The starting design was a nanobody modelled against an acidic patch of loops and adjoining strands on small ubiquitin-related modifier (SUMO).

Target sequence: MSDQEAKPSTEDLGDKKEGEYIKLKVIGQDSSEIHFKVKMTTHLKKLKESYCQRQGVPMNSLRFLFEGQRIADNHTPKELGMEEEDVIEVYQEQTGGHSTI

Starting nanobody: QVQLQESGGGLVQPGGSLRLSCAASGFISDRRALNWVRQAPGEGREWVSSIRLADGTTYYADSVKGRFTIARDNVKNTLYLLMDSLKSDDTAVYYCARGRPSYLERIRFFSSWGQGTQVTVSS

The predicted pose of the binder on its target:
């Protein structure tokens, strides 16, 4: 059960106008870890897009989970009860992806 | 900010007992879990035990079941690990850390790590 020593990177995805920011850890199945600073009220779509772009994959090829629940594009850290250093897990989507909901 | 600080480590003979403490400063939501993790010299970290704060449910690694007991004192905001029947294999630095019930055993998902306390089991 060894921890990977991969060097995390941090991206700032929130507006700088107002509100508090938290750091979220996005962990892929290869144990890679990318850190994002997001505003508590910002839609998490930006985080998902930035992660997918960094991995070189389409937006619909990955699913993002917080506490076992899928993160929708319009969810915010505040709505989900996220706190500093909380974790988002990333998994591959099924072939064909979702077409509704 | 939540800060955790371990204490109570020491040198003990095989078969002995020890109680570790983890004092928390700051608020910890009852949606969280608190965890004990250990790291032997030259090895990776090993999850030991967790307690879910909402209802007090406890969890243990197979290597410590029946010998270790995790407990929490809400009044003192302190987490304990009661270690009985200690073996040389239990020698490690013991850490407490904040987690979530959905991420039990997933050490990389833990936060607010303490500095650790050394437990040495030696004849």
């Amino acid at each position: 059960m060894s921890d990977q020593e991969a060097k995390p990177s941090t991206e700032d995805l929130g507006d700088k106008k107002e509100g508090e920011y938290i750091k979220l850890k996005v962990i892929g199945q290869d144990s890679s870890e990318i850190h994002f600073k997001v505003k508590m009220t910002t839609h998490l779509k930006k985080l998902k897009e930035s992660y997918c772009q960094r991995q070189g994959v389409p937006m619909n090829s990955l699913r993002f989970l917080f506490e076992g629940q899928r993160i929708a594009d319009n969810h915010t850290p505040k709505e989900l009860g996220m706190e500093e250093e909380d974790v988002i897990e990333v998994y591959q989507e099924q072939t064909g992806g979702h077409s509704t909901i | 900010q939540v800060q955790l600080q371990e204490s109570g480590g020491g040198l003990v003979q095989p078969g002995g007992s020890l109680r570790l403490s983890c004092a928390a400063s700051g608020f910890i939501s009852d949606r969280r879990a608190l965890n004990w993790v250990r790291q032997a010299p030259g090895e990776g970290r090993e999850w030991v035990s967790s307690i879910r704060l909402a209802d007090g449910t406890t969890y243990y690694a197979d290597s410590v079941k029946g010998r270790f007991t995790i407990a929490r004192d809400n009044v003192k905001n302190t987490l304990y690990l009661l270690m009985d029947s200690l073996k040389s294999d239990d020698t490690a630095v013991y850490y407490c850390a904040r987690g979530r019930p959905s991420y039990l055993e997933r050490i990389r998902f833990f936060s607010s790590w303490g500095q650790g306390t050394q437990v040495t089991v030696s004849s």

Numbering runs sequentially along each chain, not by an antibody scheme. All structures and binding effects here came from computation rather than measurement.

The nanobody engaged through its CDR1 and CDR3 loops. Its Arg31, Arg32, Arg98 and Arg100 formed salt bridges within the target's cluster of Glu67, Glu83 and Asp86. Further along CDR3, Tyr103, Arg106, Arg108 and Phe109 reached the target's strands.

## Candidate 1

Binder arginine 100, in CDR3, was changed to histidine. The arginine had lain against target Phe66 and Glu67, formed salt bridges with Glu67 and Asp86, and hydrogen-bonded to the Gly81 backbone. The replacement was predicted to destabilize the complex and was dropped. Histidine contacted only target Glu67, the pose shifted, and binder Tyr103 lost its hydrogen bonds. A shorter, mostly neutral side chain probably could not span the acidic loops.

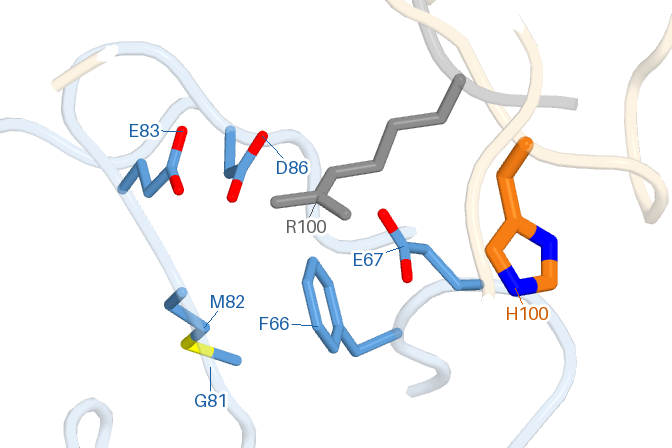
Arginine 100 (gray) to histidine (orange), with target residues including Glu67, Gly81 and Asp86 in blue. The close-ups each come from a single predicted structure, whose polar contacts are dashed; some don't hold up in repeat predictions, and the text doesn't count them.

## Candidate 2

Binder serine 112, a CDR3 residue that only grazed target Glu85, was changed to asparagine. Predicted to stabilize the complex, this candidate became the running best. Asparagine was equally peripheral, while binder Ser102 gained a hydrogen bond to target Glu67 and binder Arg100 left target Phe66. Any benefit may have been indirect.

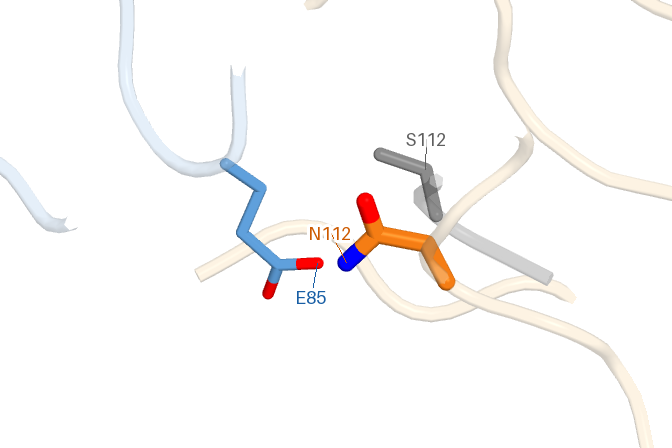
Serine 112 to asparagine, with target Glu85.

## Candidate 3

In CDR1, arginine 31 was changed to tyrosine. In the running best, the arginine hydrogen-bonded to the backbone of target Gly81. The prediction was a less stable complex, so arginine stayed. Tyrosine hardly reached Gly81, suggesting that a neutral ring suited this acidic loop less than a flexible, positive side chain.

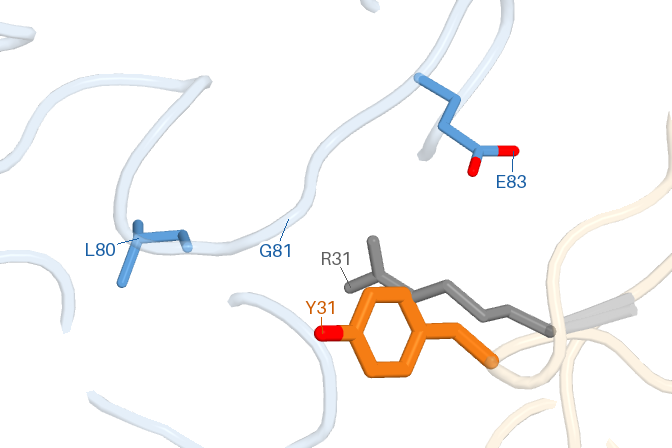
Arginine 31 to tyrosine, with target Leu80, Gly81 and Glu83.

## Candidate 4

Binder phenylalanine 110, in marginal contact with target Lys25, was changed to tyrosine. This CDR3 replacement was predicted to stabilize the complex and was carried forward with Asn112. Tyrosine also merely brushed Lys25, so the contacts did not explain the gain.

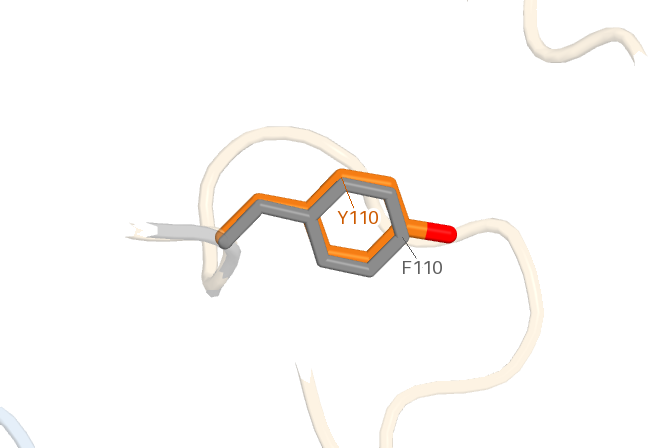
Phenylalanine 110 to tyrosine, with no target residue near enough to draw.

## Candidate 5

Binder arginine 31, now salt-bridged to target Glu83, was changed to lysine. The complex was predicted to be more stable, and Lys31 joined the running best. Lysine held the salt bridge and also hydrogen-bonded to the target's Gly81 backbone. Its compact charged tip may have fitted between the two partners more easily.

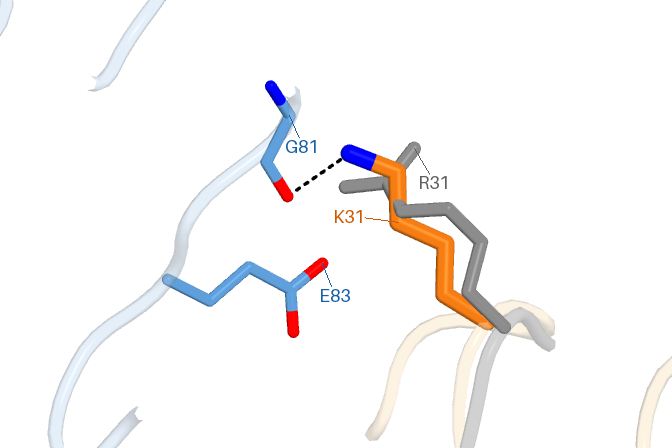
Arginine 31 to lysine, with target Gly81 and Glu83.

## Candidate 6

In CDR3, phenylalanine 109 was changed to leucine. The ring had rested on target Ile27, Val87 and Glu89. Leucine was predicted to destabilize the complex and was not kept. It touched only Val87, probably because it was too small to cover this largely nonpolar patch on the strands.

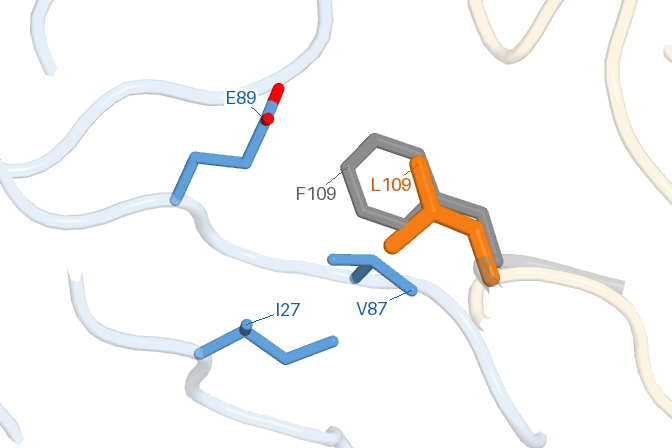
Phenylalanine 109 to leucine, with target Ile27, Val87 and Glu89.

## Candidate 7

Binder arginine 106, the CDR3 salt-bridge partner of target Glu89, was changed to aspartate. A large predicted destabilization ruled it out. The candidate could not be placed reliably on the target, but reversing the charge plausibly turned attraction into repulsion.

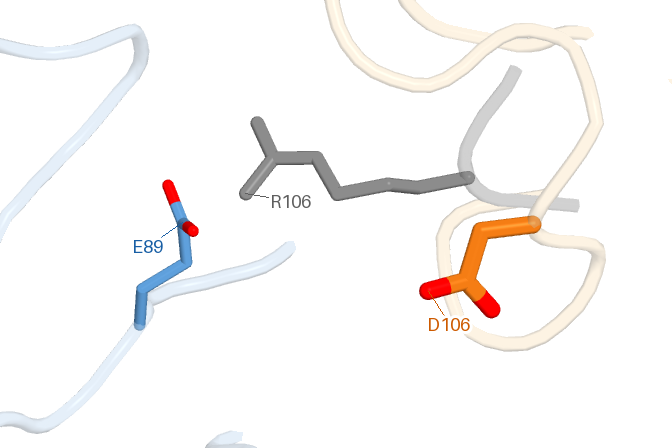
Arginine 106 to aspartate, with target Glu89.

## Candidate 8

In CDR1, serine 29, which hydrogen-bonded to target Glu83, was changed to asparagine. This was predicted to destabilize the complex greatly, and serine was retained. Asparagine kept the bond, and binder Arg98 gained a salt bridge to Glu83. However, binder Lys31 lost its links to target Gly81 and Glu83, and binder Arg32 its bond to the target's Glu84 backbone. The larger side chain may have displaced its neighbours.

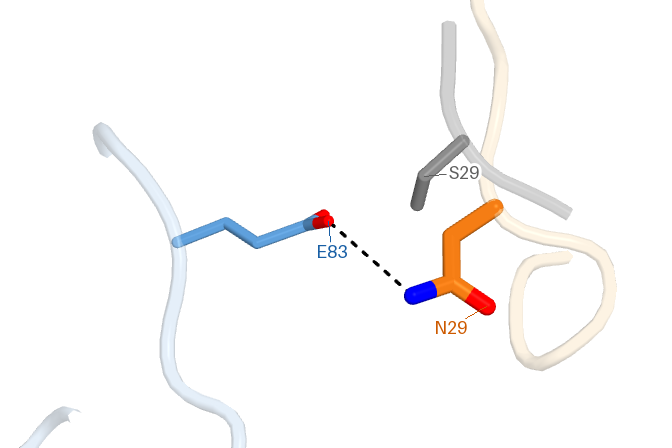
Serine 29 to asparagine, with target Glu83.

## Candidate 9

Binder arginine 100 was changed to tryptophan. The arginine had paired with target Glu67 and Asp86 and bonded to the Gly81 backbone. The predicted complex was far less stable, leaving the running best unchanged. No trustworthy pose emerged, though a bulky, neutral ring would presumably be a poor partner for those carboxylates.

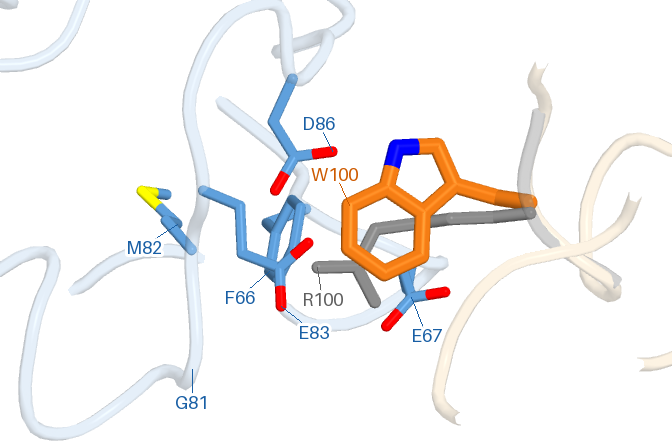
Arginine 100 to tryptophan, overlaid on the earlier pose, with target Glu67, Gly81 and Asp86.

## Candidate 10

In CDR3, tyrosine 103 was changed to arginine. The tyrosine had hydrogen-bonded to target Asp86 and the Val87 backbone while leaning on Val87. Arginine was predicted to destabilize the complex severely and was discarded. Its placement was uncertain, but extra positive charge apparently could not substitute for the ring's packing and hydrogen bonds.

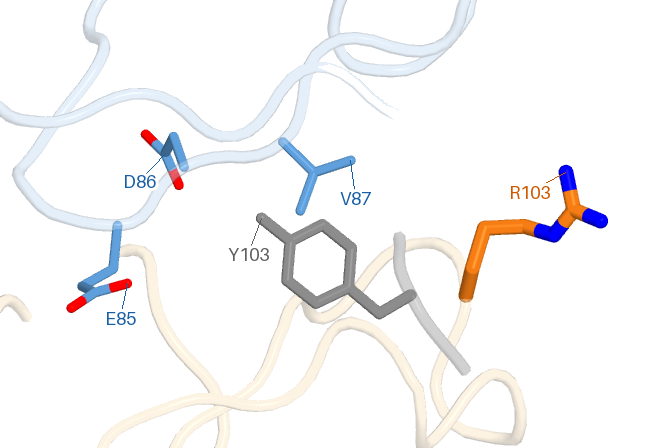
Tyrosine 103 to arginine, overlaid on the earlier pose, with target Glu85, Asp86 and Val87.

## Candidate 11

Binder arginine 100, still linking target Glu67, Asp86 and Gly81, was changed to tyrosine. Modelling indicated a strongly destabilized complex, so arginine remained. No dependable binding geometry was found. A hydroxyl can donate a hydrogen bond, but that probably fell short of replacing the salt bridges.

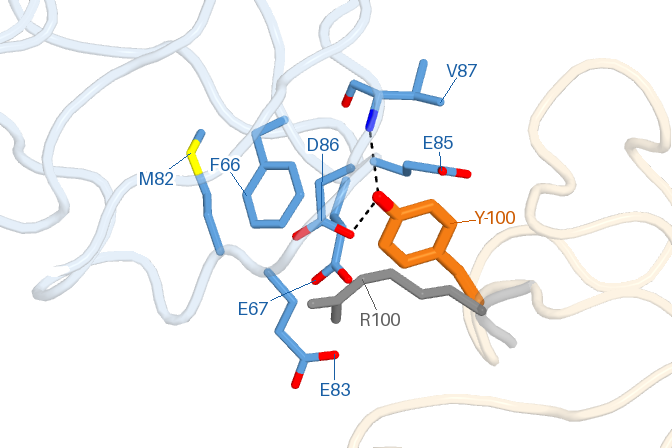
Arginine 100 to tyrosine, with target residues including Phe66, Glu67 and Asp86.

## Candidate 12

In CDR3, serine 102 was changed to histidine. The serine had sat against target Glu67 and hydrogen-bonded to it. The replacement was set aside as predicted to destabilize the complex. Histidine kept the packing without the bond. Neighbouring binder Tyr103 gained a bond to the target's Glu67 backbone but lost its Asp86 bond and Val87 packing, suggesting that the added bulk disturbed the loop.

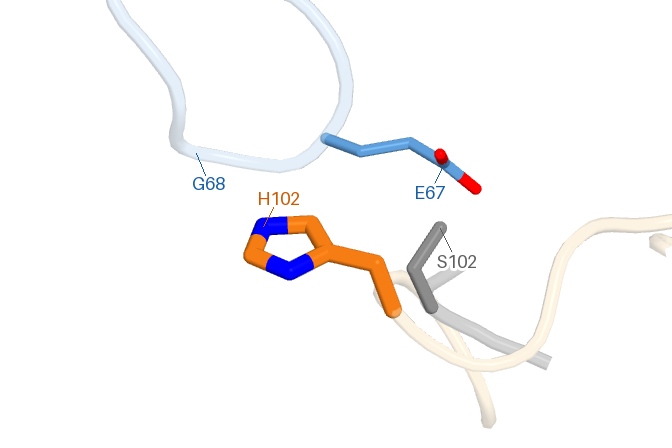
Serine 102 to histidine, with target Glu67 and Gly68.

## Candidate 13

Binder phenylalanine 109, which covered target Ile27, Val87 and Glu89, was changed to valine. Predicted stability fell sharply, and phenylalanine stayed. The pose was unresolved, but valine is smaller than leucine and fared worse, consistent with a need for a broad nonpolar surface here.

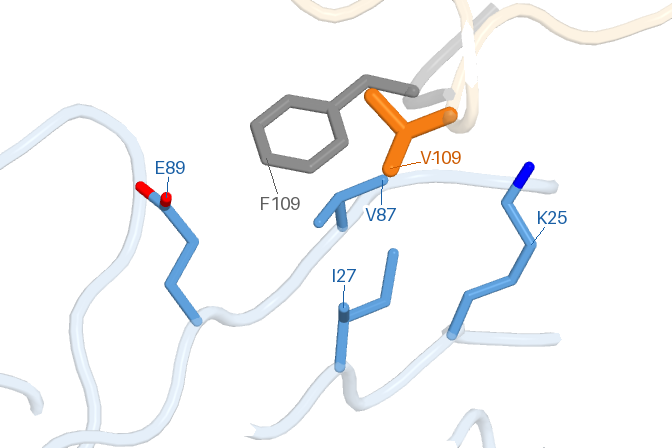
Phenylalanine 109 to valine, overlaid on the earlier pose, with target Lys25, Ile27, Val87 and Glu89.

## Candidate 14

In CDR3, serine 111, nestled against target Glu85, was changed to glutamate. It was predicted to destabilize the complex substantially and was not adopted. The new carboxylate lay near that of Glu85, making repulsion a likely cause. Although binder Lys31 gained packing with target Glu83, binder Arg98, Arg100 and Ser102 all gave up contacts.

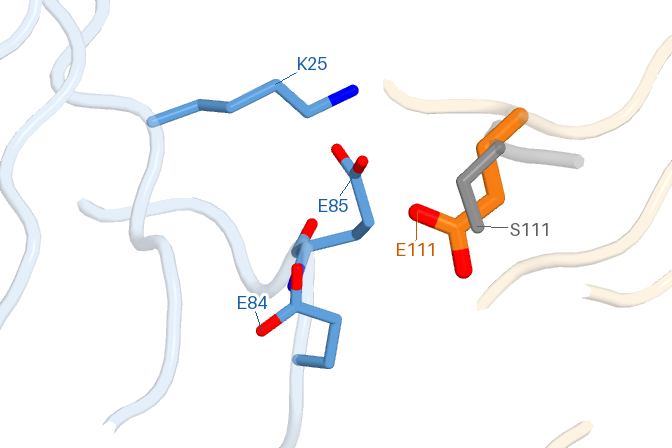
Serine 111 to glutamate, with target Lys25, Glu84 and Glu85.

## Candidate 15

Binder arginine 100, with its bonds to target Glu67, Asp86 and Gly81, was changed to asparagine. The complex was predicted to be much less stable, so the running best stood. No convincing pose was obtained. Since a small polar residue fared poorly alongside the rings, lost charge and reach seemed a better explanation than bulk.

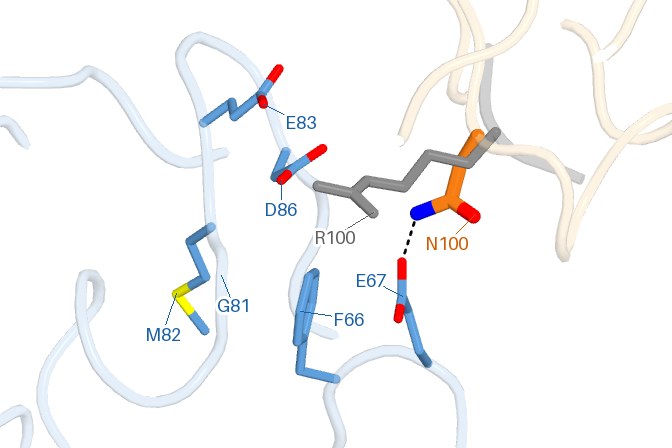
Arginine 100 to asparagine, with target residues including Glu67, Gly81 and Asp86.

## Candidate 16

Binder tyrosine 110, whose backbone by now hydrogen-bonded to target Lys25, was changed to aspartate. The replacement was predicted to destabilize the complex heavily and was rejected. Its contacts could not be assigned with confidence. Losing the ring may have unsettled CDR3, or the acidic surface may have repelled the new charge.

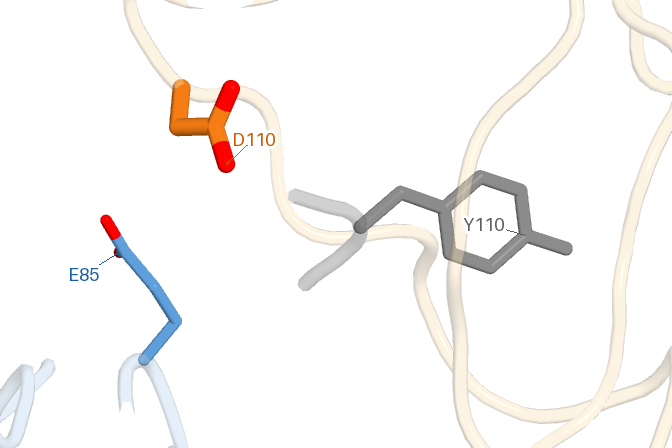
Tyrosine 110 to aspartate, overlaid on the earlier pose, with target Glu85.

## The resulting design

Candidate 5 was the best overall: QVQLQESGGGLVQPGGSLRLSCAASGFISDKRALNWVRQAPGEGREWVSSIRLADGTTYYADSVKGRFTIARDNVKNTLYLLMDSLKSDDTAVYYCARGRPSYLERIRFYSNWGQGTQVTVSS

It combined serine 112 to asparagine, phenylalanine 110 to tyrosine and arginine 31 to lysine. Together, these were predicted to stabilize the complex greatly relative to the start, with moderate confidence in the modelled interface.

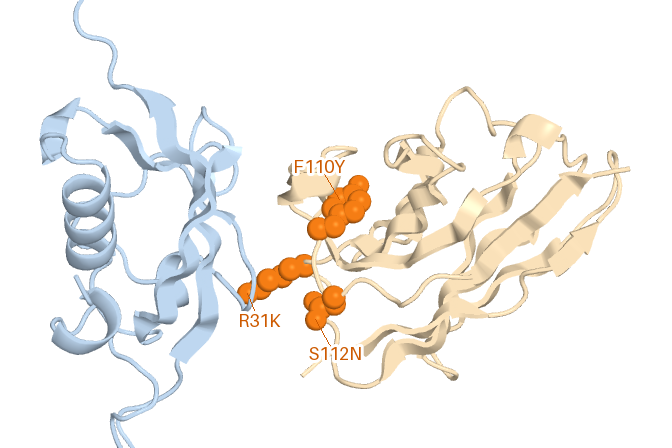
The whole final complex, with the target pale blue, the binder pale orange, and the changed side chains Lys31, Tyr110 and Asn112 as orange spheres.

The predictions favored a binder that met the target's acids with well-placed positive charges: Arg100 at target Glu67 and Asp86, Arg106 at target Glu89, and Lys31 at target Glu83. Binder Arg32 and Arg98 also engaged the acidic loops, though neither was varied. Along the target's strands, the preference was for aromatic binder residues, with Phe109 providing broad packing and Tyr103 both packing and hydrogen bonds. At the binder's margin, Tyr110 and Asn112 were favored for less clear reasons.

The predictions also favored keeping small serines at binder positions 29, 102 and 111. They argued against acidic side chains at 106, 110 and 111, neutral replacements at 31 and 100, smaller residues at 109, and trading the ring at 103 for more positive charge.